# Shaping a minibinder against RnfG

The surface this binder covers has two neighbouring patches: the start of a helix, and a stretch of strands and histidine-bearing loops. It belongs to the RnfG subunit of the Na+-translocating ferredoxin:NAD+ oxidoreductase RNF from Polynucleobacter.

Target sequence: MTLSLTLMGGVNPCVIAKTYLSVEEAKQVIFPGKYFSRVKFDISEEIRRELKKISGIHHPLSKSQFWLANDGTWFIVDEVVGKHEMITYAVGINHLGKITEVQILEYNETYGHQIREVSWRNQFIEKDSRHQIRLNHDIANISGATLSCKHVTDGIRRLMALHSLLLRKLKSHDAV

Starting binder, 68 residues: NEEEEEEELEEEEEEEEGGDAGALKRLLRRFERFQRNAPKYSPKVREYKLEYFREELEDILERIRRKQ

This is the structural model for those sequences.
């Protein structure tokens, strides 16, 4: 499902942000009736190196938001470099470690808006950390959006690896 | 543009050959492309790409030092 947002805040004649969903809107739309708590945790250097090896992404996860429900569902908001701008996206992961949702929350590139289409995002649904999650292998590209497709795919692969290595061991009572 | 996208994809798929000297040569080439495209990047993207270069250079230099 693709959701559009009206402008947030006052209009700036030089810049209009292309934010499609706020984090709170995404949680309510995607997981109606679930109660999430924000979770903070440290990532060991060993895990950080493994995530970098798996995903190819060097920038940190320190700005990402990790939300956990009592039923073991994770809702994660993350960002990746697209081409010239950051892409903000969200992933839902159930208690079995399977992707249940992918959403693009903010996209500011001139081209490649097609990554918001359900047909592309659905390719991730039901995948887990054992799947490749790689562009042009188990995830089809969109012509004209290759860097964005690749980097979002890499980001999702990073999150699934993080889930397998760390998040699945955390309990909702560890949330702060 | 399509040429920029193709160049970045090629860099991401480059093989790790040539030992430390090869790694430095590839890193320099990637940095030169980064400089050409720097005006197009948002400040946050520019910061993240610079951190990539810092980390990679440090890794290569540390490998060289350990071989001493």
């Amino acid at each position: 499902m693709t959701l559009s947002l009206t402008l947030m805040g006052g209009v700036n004649p030089c810049v209009i942000a292309k934010t499609y969903l706020s984090v709170e809107e995404a949680k309510q739309v995607i997981f109606p009736g679930k109660y999430f708590s924000r979770v903070k945790f440290d990532i060991s250097e060993e895990i950080r190196r493994e995530l970098k090896k798996i995903s190819g992404i060097h920038h940190p996860l320190s700005k990402s938001q990790f939300w956990l429900a009592n039923d073991g569902t994770w809702f994660i908001v993350d960002e990746v470099v697209g081409k010239h701008e950051m892409i903000t996206y969200a992933v839902g992961i159930n208690h079995l470690g399977k992707i249940t949702e992918v959403q693009i929350l903010e996209y500011n590139e001139t081209y490649g808006h097609q990554i918001r289409e359900v047909s592309w995002r659905n390719q991730f649904i039901e995948k887990d950390s054992r799947h490749q999650i790689r562009l042009n292998h188990d995830i089809a590209n969109i012509s004209g959006a290759t860097l964005s497709c690749k980097h979002v795919t890499d980001g999702i692969r990073r999150l699934m690896a993080l889930h397998s290595l760390l998040l699945r061991k955390l309990k909702s009572h560890d949330a702060v | 543009n399509e040429e920029e996208e193709e160049e970045e994809l090629e860099e991401e798929e480059e093989e790790e050959e040539g030992g430390d000297a090869g790694a430095l040569k590839r890193l320099l080439r990637r940095f030169e492309r980064f400089q050409r495209n720097a005006p197009k990047y948002s400040p946050k993207v520019r910061e993240y790409k610079l951190e990539y270069f810092r980390e990679e250079l440090e890794d290569i230099l540390e490998r060289i030092r350990r071989k001493q």

The binder's glutamate-rich first helix lies against target T146, L147 and K150. Its second and third helices meet target H84, with the third continuing past M86 and H58 to K52. All structures and binding outcomes here are computed, not measured.

## E5N/E12N

Binder E5 hydrogen-bonds to the backbone of target L147, and E12 pairs with target K150 and H151. Does E5N/E12N help or harm predicted binding?

It harms it greatly. The model cannot place this variant reliably, so its contacts are unknown. Shorter, neutral asparagines may fail to replace those bonds.

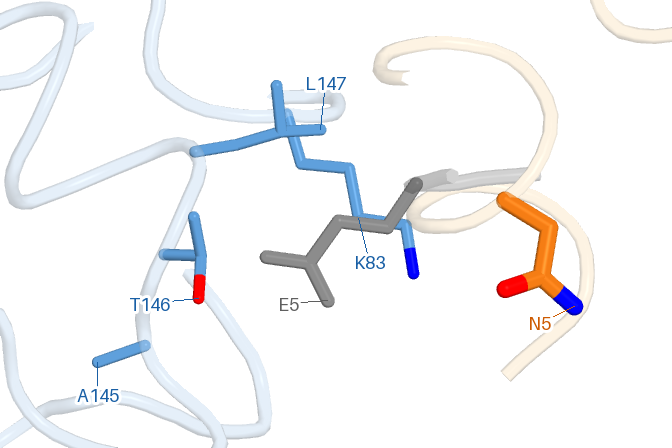
E5N on the earlier pose near target K83, T146 and L147, with the old side chain gray, the new one orange and target residues blue. The close-ups each come from a single predicted structure, whose polar contacts are dashed; the discussion ignores those that don't recur across predictions.

## E4Y/E8R

Binder E4 touches target K83 and H84, while E8 rests on target L147. Is this variant predicted to strengthen or weaken binding?

To weaken it sharply. The binder shifts, Y4 lands on target T146 and L147, and R8 finds no lasting partner. Arginine may be unwelcome near positive target K150, though either swap could be responsible.

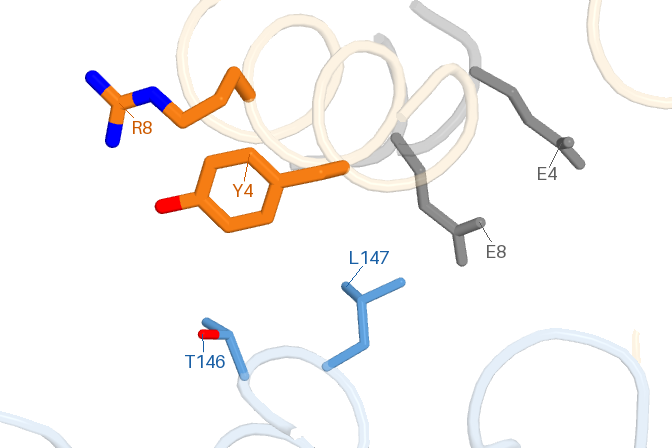
E4Y/E8R beside target T146 and L147.

## E12Q/V45F

Binder E12 forms a salt bridge with target K150, and V45 nestles among target V81, H84, E85 and M86. Does the modelled binder become less sticky?

Yes, much less. Q12 loses contact, F45 spreads onto target G82 and K83, and the binder moves. The ring may be too bulky, or the lost charge may matter.

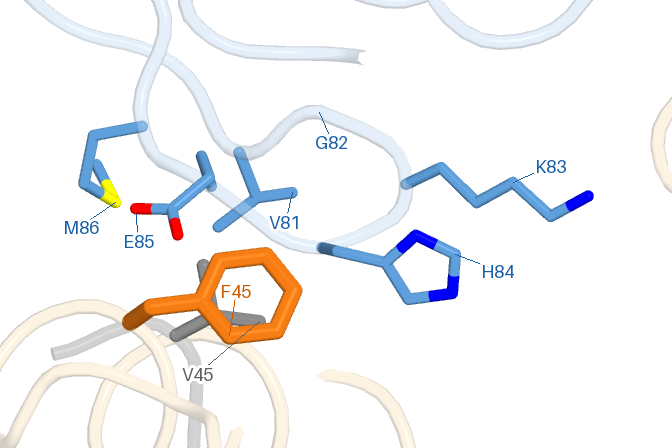
V45F against target residues V81 through M86.

## E8Y/K40Y

Binder E8 leans on target L147, and K40 on target H84. What happens to predicted binding with tyrosine at both?

It improves, making this the best design so far. Y8 lies against target T146 and K150 and hydrogen-bonds to N136, while Y40 stays on target H84. Binder E4 now bonds to the backbone of target T146 and L147. Tyrosine's broad ring and polar tip plausibly suit this mixed surface, but the swaps share the credit.

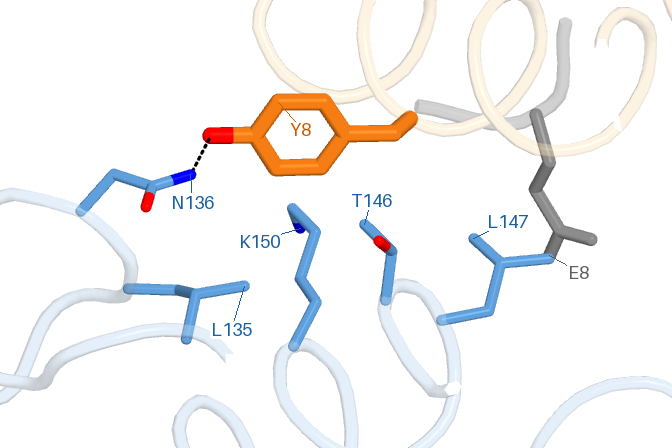
E8Y among target L135, N136, T146, L147 and K150.

## E7L/E10L

Binder E7 now touches target L147, whereas E10 has no regular partner. Do two leucines help or hurt in the prediction?

They hurt badly, and no trustworthy pose emerges. Greasier side chains might disturb how this helix sits, but there are no contacts to confirm that.

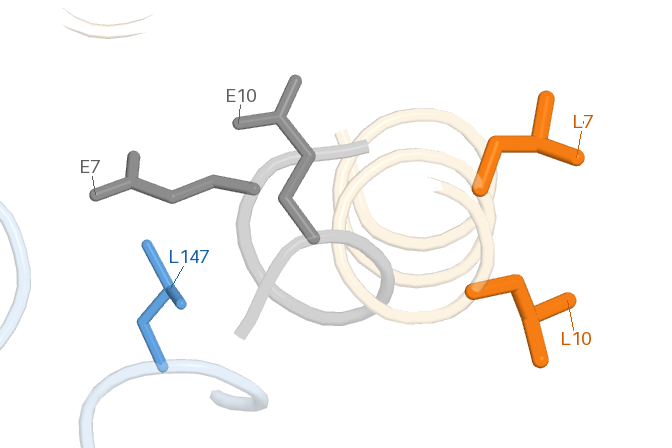
E7L/E10L on the earlier pose, near target L147.

## E6L/R66K

Neither binder E6 nor R66 consistently touches the target. Is binding expected to strengthen or weaken?

Neither; predicted binding stays about the same, and the swaps are dropped. Both new residues remain off the interface, which probably explains the tolerance.

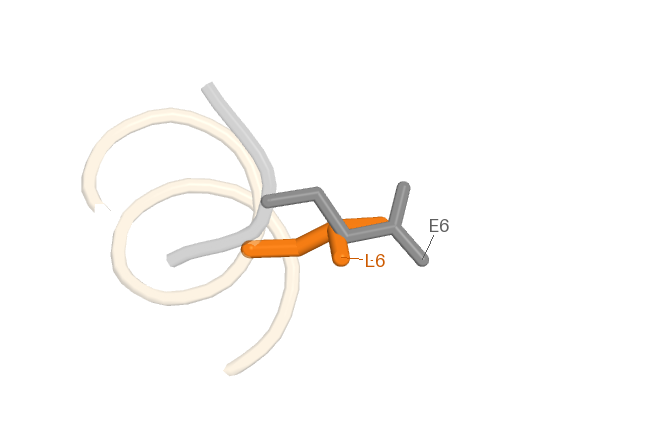
E6L, with no target residue close enough to draw.

## E17G/G22E

Binder E17, in a loop, and G22, in the second helix, also lack steady target contacts. Is this variant less sticky in the model?

No, it is stickier, and becomes the best design so far. Neither new residue reaches the target, but binder E15 gains salt bridges to target R134 and K150. A more flexible loop may let the first helix settle, though any effect is indirect.

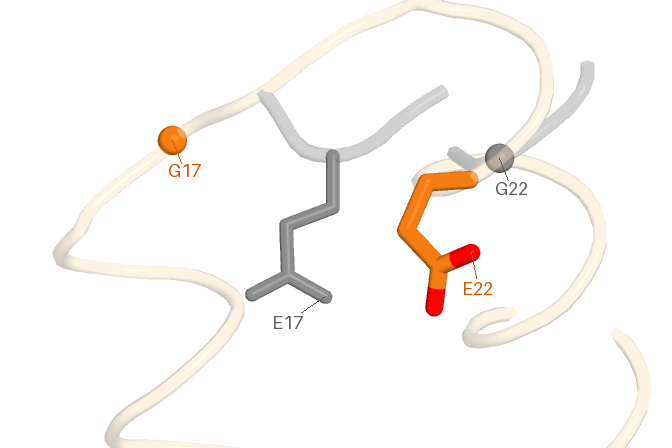
E17G/G22E, with no target residue nearby.

## Y8R/K44R

Binder Y8 touches target N136, T146 and K150, while K44 pairs with target E79 and rests on M86. What becomes of predicted binding with two arginines?

It gets far weaker. R8 makes no stable contact, the binder shifts, and its E4 loses its backbone bonds. R44 keeps the salt bridge but lies against positive target K63. Losing the tyrosine is a likely cause, perhaps compounded by repulsion.

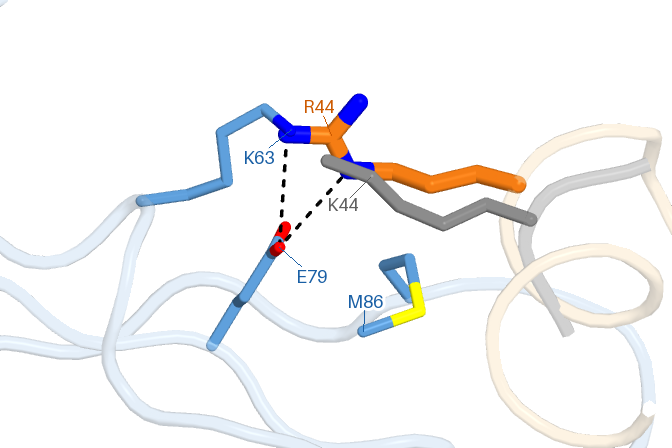
K44R beside target K63, E79 and M86.

## K49E/E55Q

Binder K49 grazes target V81 and K83, and E55 pairs with target K52 and touches H58. Does this variant help or harm computed binding?

It does considerable harm. Neither replacement holds a contact, and binder D59 also loses its bridge to target K52. That lysine probably needs acidic partners, although the charge reversal at binder position 49 may contribute.

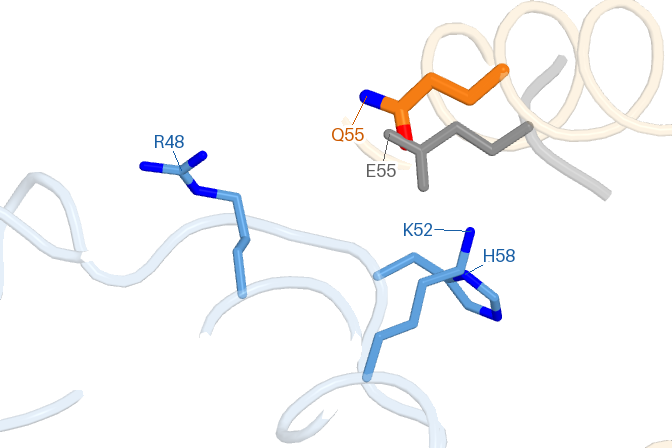
E55Q near target R48, K52 and H58.

## E7L/Y8E

Binder E7 sits on target L147, and Y8 spans target N136, T146 and K150. Is this pair predicted to tighten or loosen binding?

To loosen it greatly. The binder slides, L7 meets target K150, and E8 has no steady partner. The missing ring may explain this, but E7L also appeared in an earlier large loss.

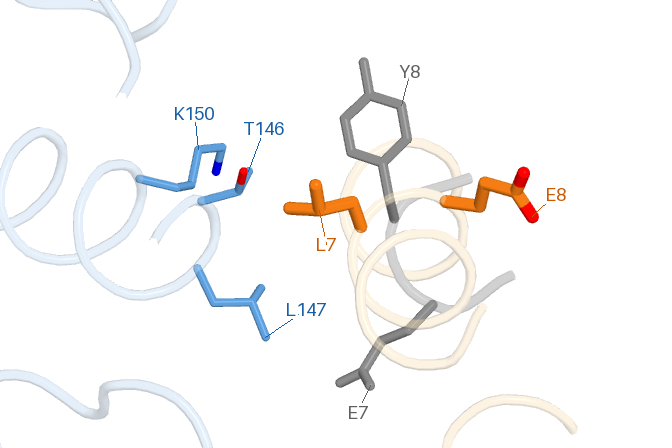
E7L/Y8E beside target T146, L147 and K150.

## G19S/E51Q

Binder G19, in a loop, and E51, in the third helix, have no lasting target contact. Does predicted stickiness fall?

No, it rises, and this becomes the best design so far. S19 stays clear of the target, while Q51 hydrogen-bonds to the backbone of target H58. Glutamine's amide can donate a hydrogen bond where glutamate normally cannot, a plausible source of the gain. Binder E12 loses its bridge to target K150, suggesting that bridge is dispensable here.

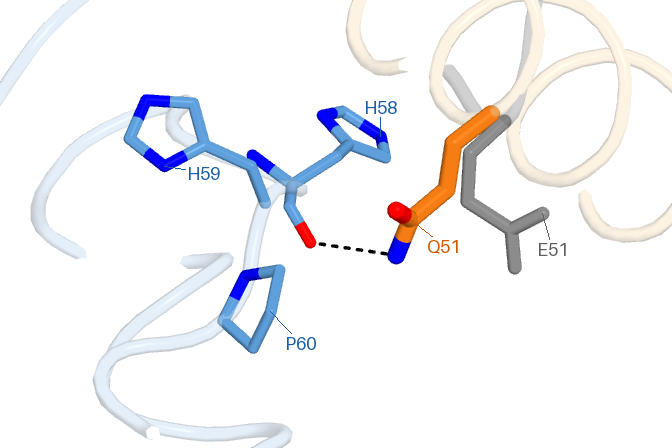
E51Q beside target H58, H59 and P60.

## E15D/Y41G

Binder E15 bridges target R134 and K150, and Y41 lies on target H84. What happens in the model when both shrink?

Binding gets much weaker. D15 reaches only target R134, and G41 hardly brushes H84. Shorter reach and lost packing could both matter.

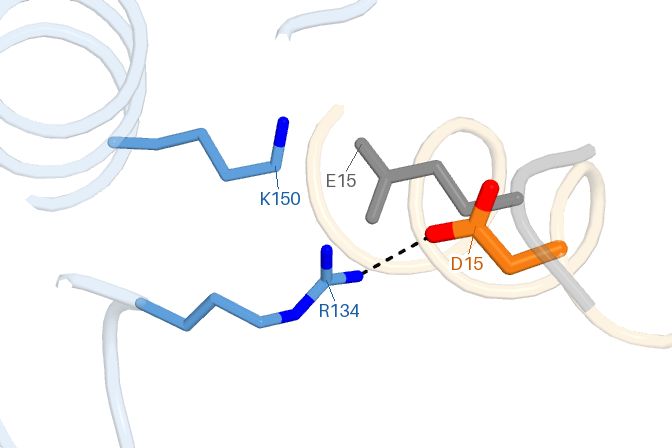
E15D near target R134 and K150.

## E4I/Y8L

Binder E4 bonds to the backbone of target T146 and L147, with Y8 bonding to target N136. Do nonpolar replacements help or harm predicted binding?

They harm it severely. I4 still touches target T146 and L147, and L8 touches K150, but the hydrogen bonds vanish. Packing alone appears insufficient on this patch.

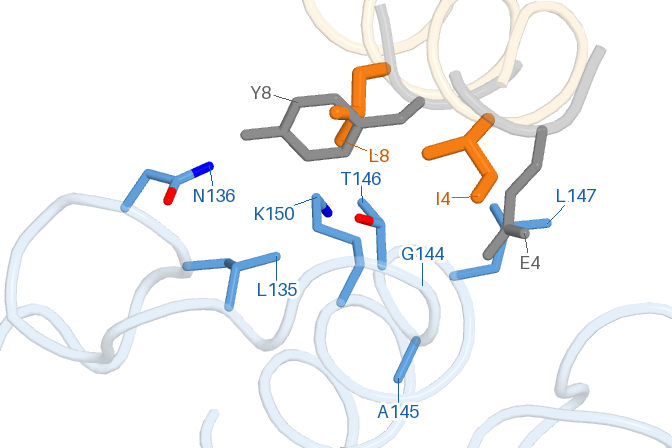
E4I/Y8L near target N136, T146, L147 and K150.

## Y8R/K44M

Binder Y8 covers target T146 and K150 and bonds to N136, while K44 pairs with target E79, close to K63. Is stronger or weaker binding predicted?

Far weaker. R8 again finds no partner, and binder E4 again loses its backbone bonds. M44 keeps only target M86, shedding both repulsion and salt bridge. Two large losses with different swaps at position 44 cast suspicion on Y8R.

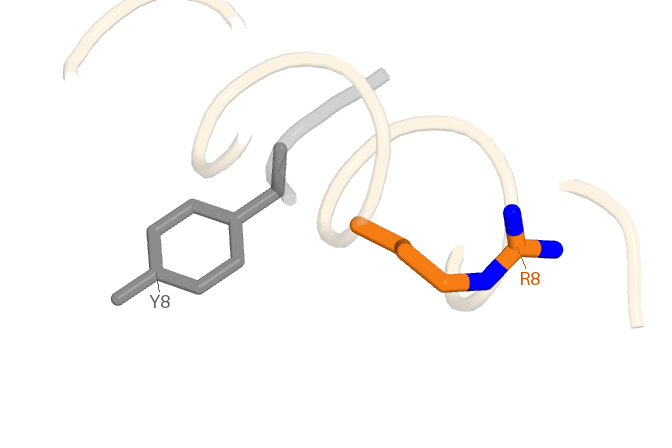
Y8R, with no target residue within drawing range.

## E7A/E12L

Binder E7 rests on target L147, and E12 now only skims target K150. Does the binder lose stickiness in the prediction?

Yes, clearly, though less than in the other losses. A7 and L12 keep similar contacts, while distant binder E55 loses its bridge to target K52. The local contacts do not explain the decline.

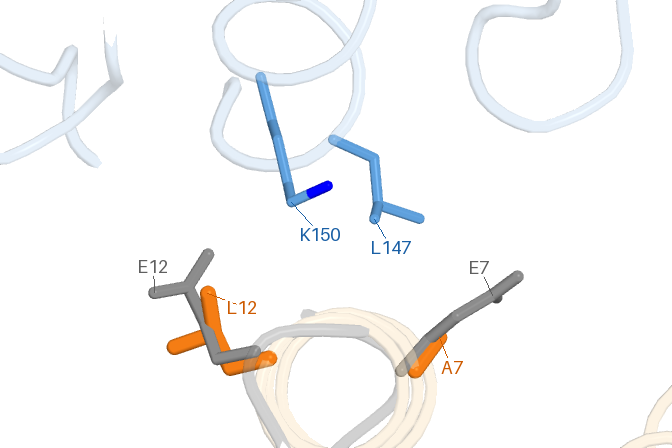
E7A/E12L beside target L147 and K150.

## Y48L/Y52Q

Binder Y48 covers target H59, P60, V81 and M86, and Y52 lies on target H58. What happens to predicted binding without these rings?

It drops steeply. L48 no longer reaches target P60 or V81. Q52 still touches target H58, but binder Q51 and E55 lose their hold on it. The broad rings probably help seat the third helix.

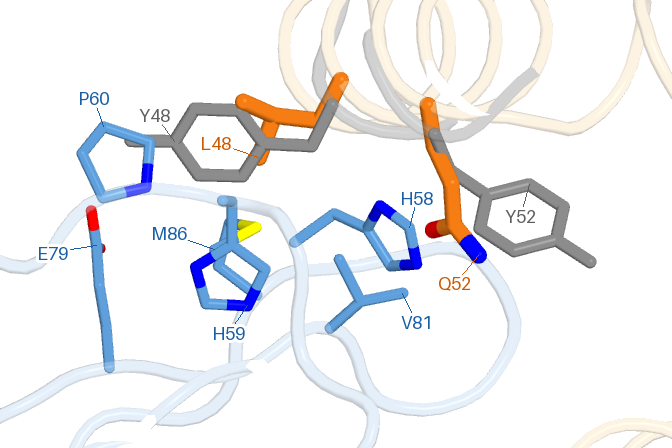
Y48L/Y52Q near target H58, H59, P60, V81 and M86.

## What this target wants

The best design overall carries E8Y/K40Y, E17G/G22E and G19S/E51Q. It is predicted to bind far better than the start, with a confidently modelled interface.

Final binder: NEEEEEEYLEEEEEEEGGSDAEALKRLLRRFERFQRNAPYYSPKVREYKLQYFREELEDILERIRRKQ

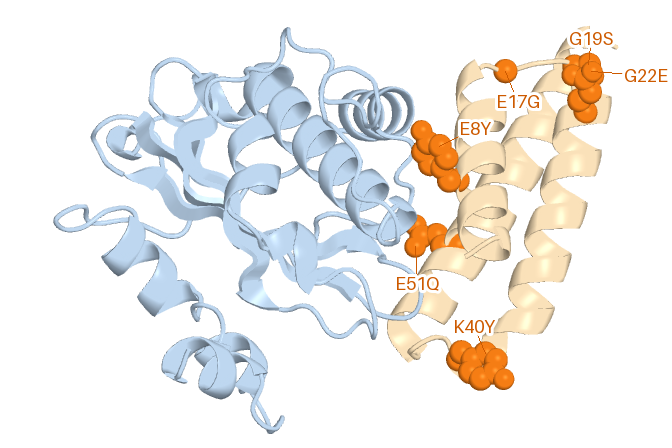
The final complex, with the target pale blue, the binder pale orange and changed side chains as orange spheres.

Because swaps came in pairs, single-position lessons are inferences. On the binder's first helix, the predictions favor tyrosine at 8, reaching target N136, T146 and K150. They also favor glutamates at 4, for the backbone of target T146 and L147, and at 11 and 15, for target K150, with E15 also reaching R134.

Across the other patch, they favor binder Y40 and Y41 on target H84, a compact V45 beside target V81, and K44 opposite target E79. Binder Y48 supplies broad packing, Q51 and Y52 engage target H58, and acidic E55 and D59 meet target K52.

The predictions argue against arginine at binder position 8, a bulky ring at 45, shrinking the contacting tyrosines, and replacing the first helix's interface glutamates with nonpolar side chains.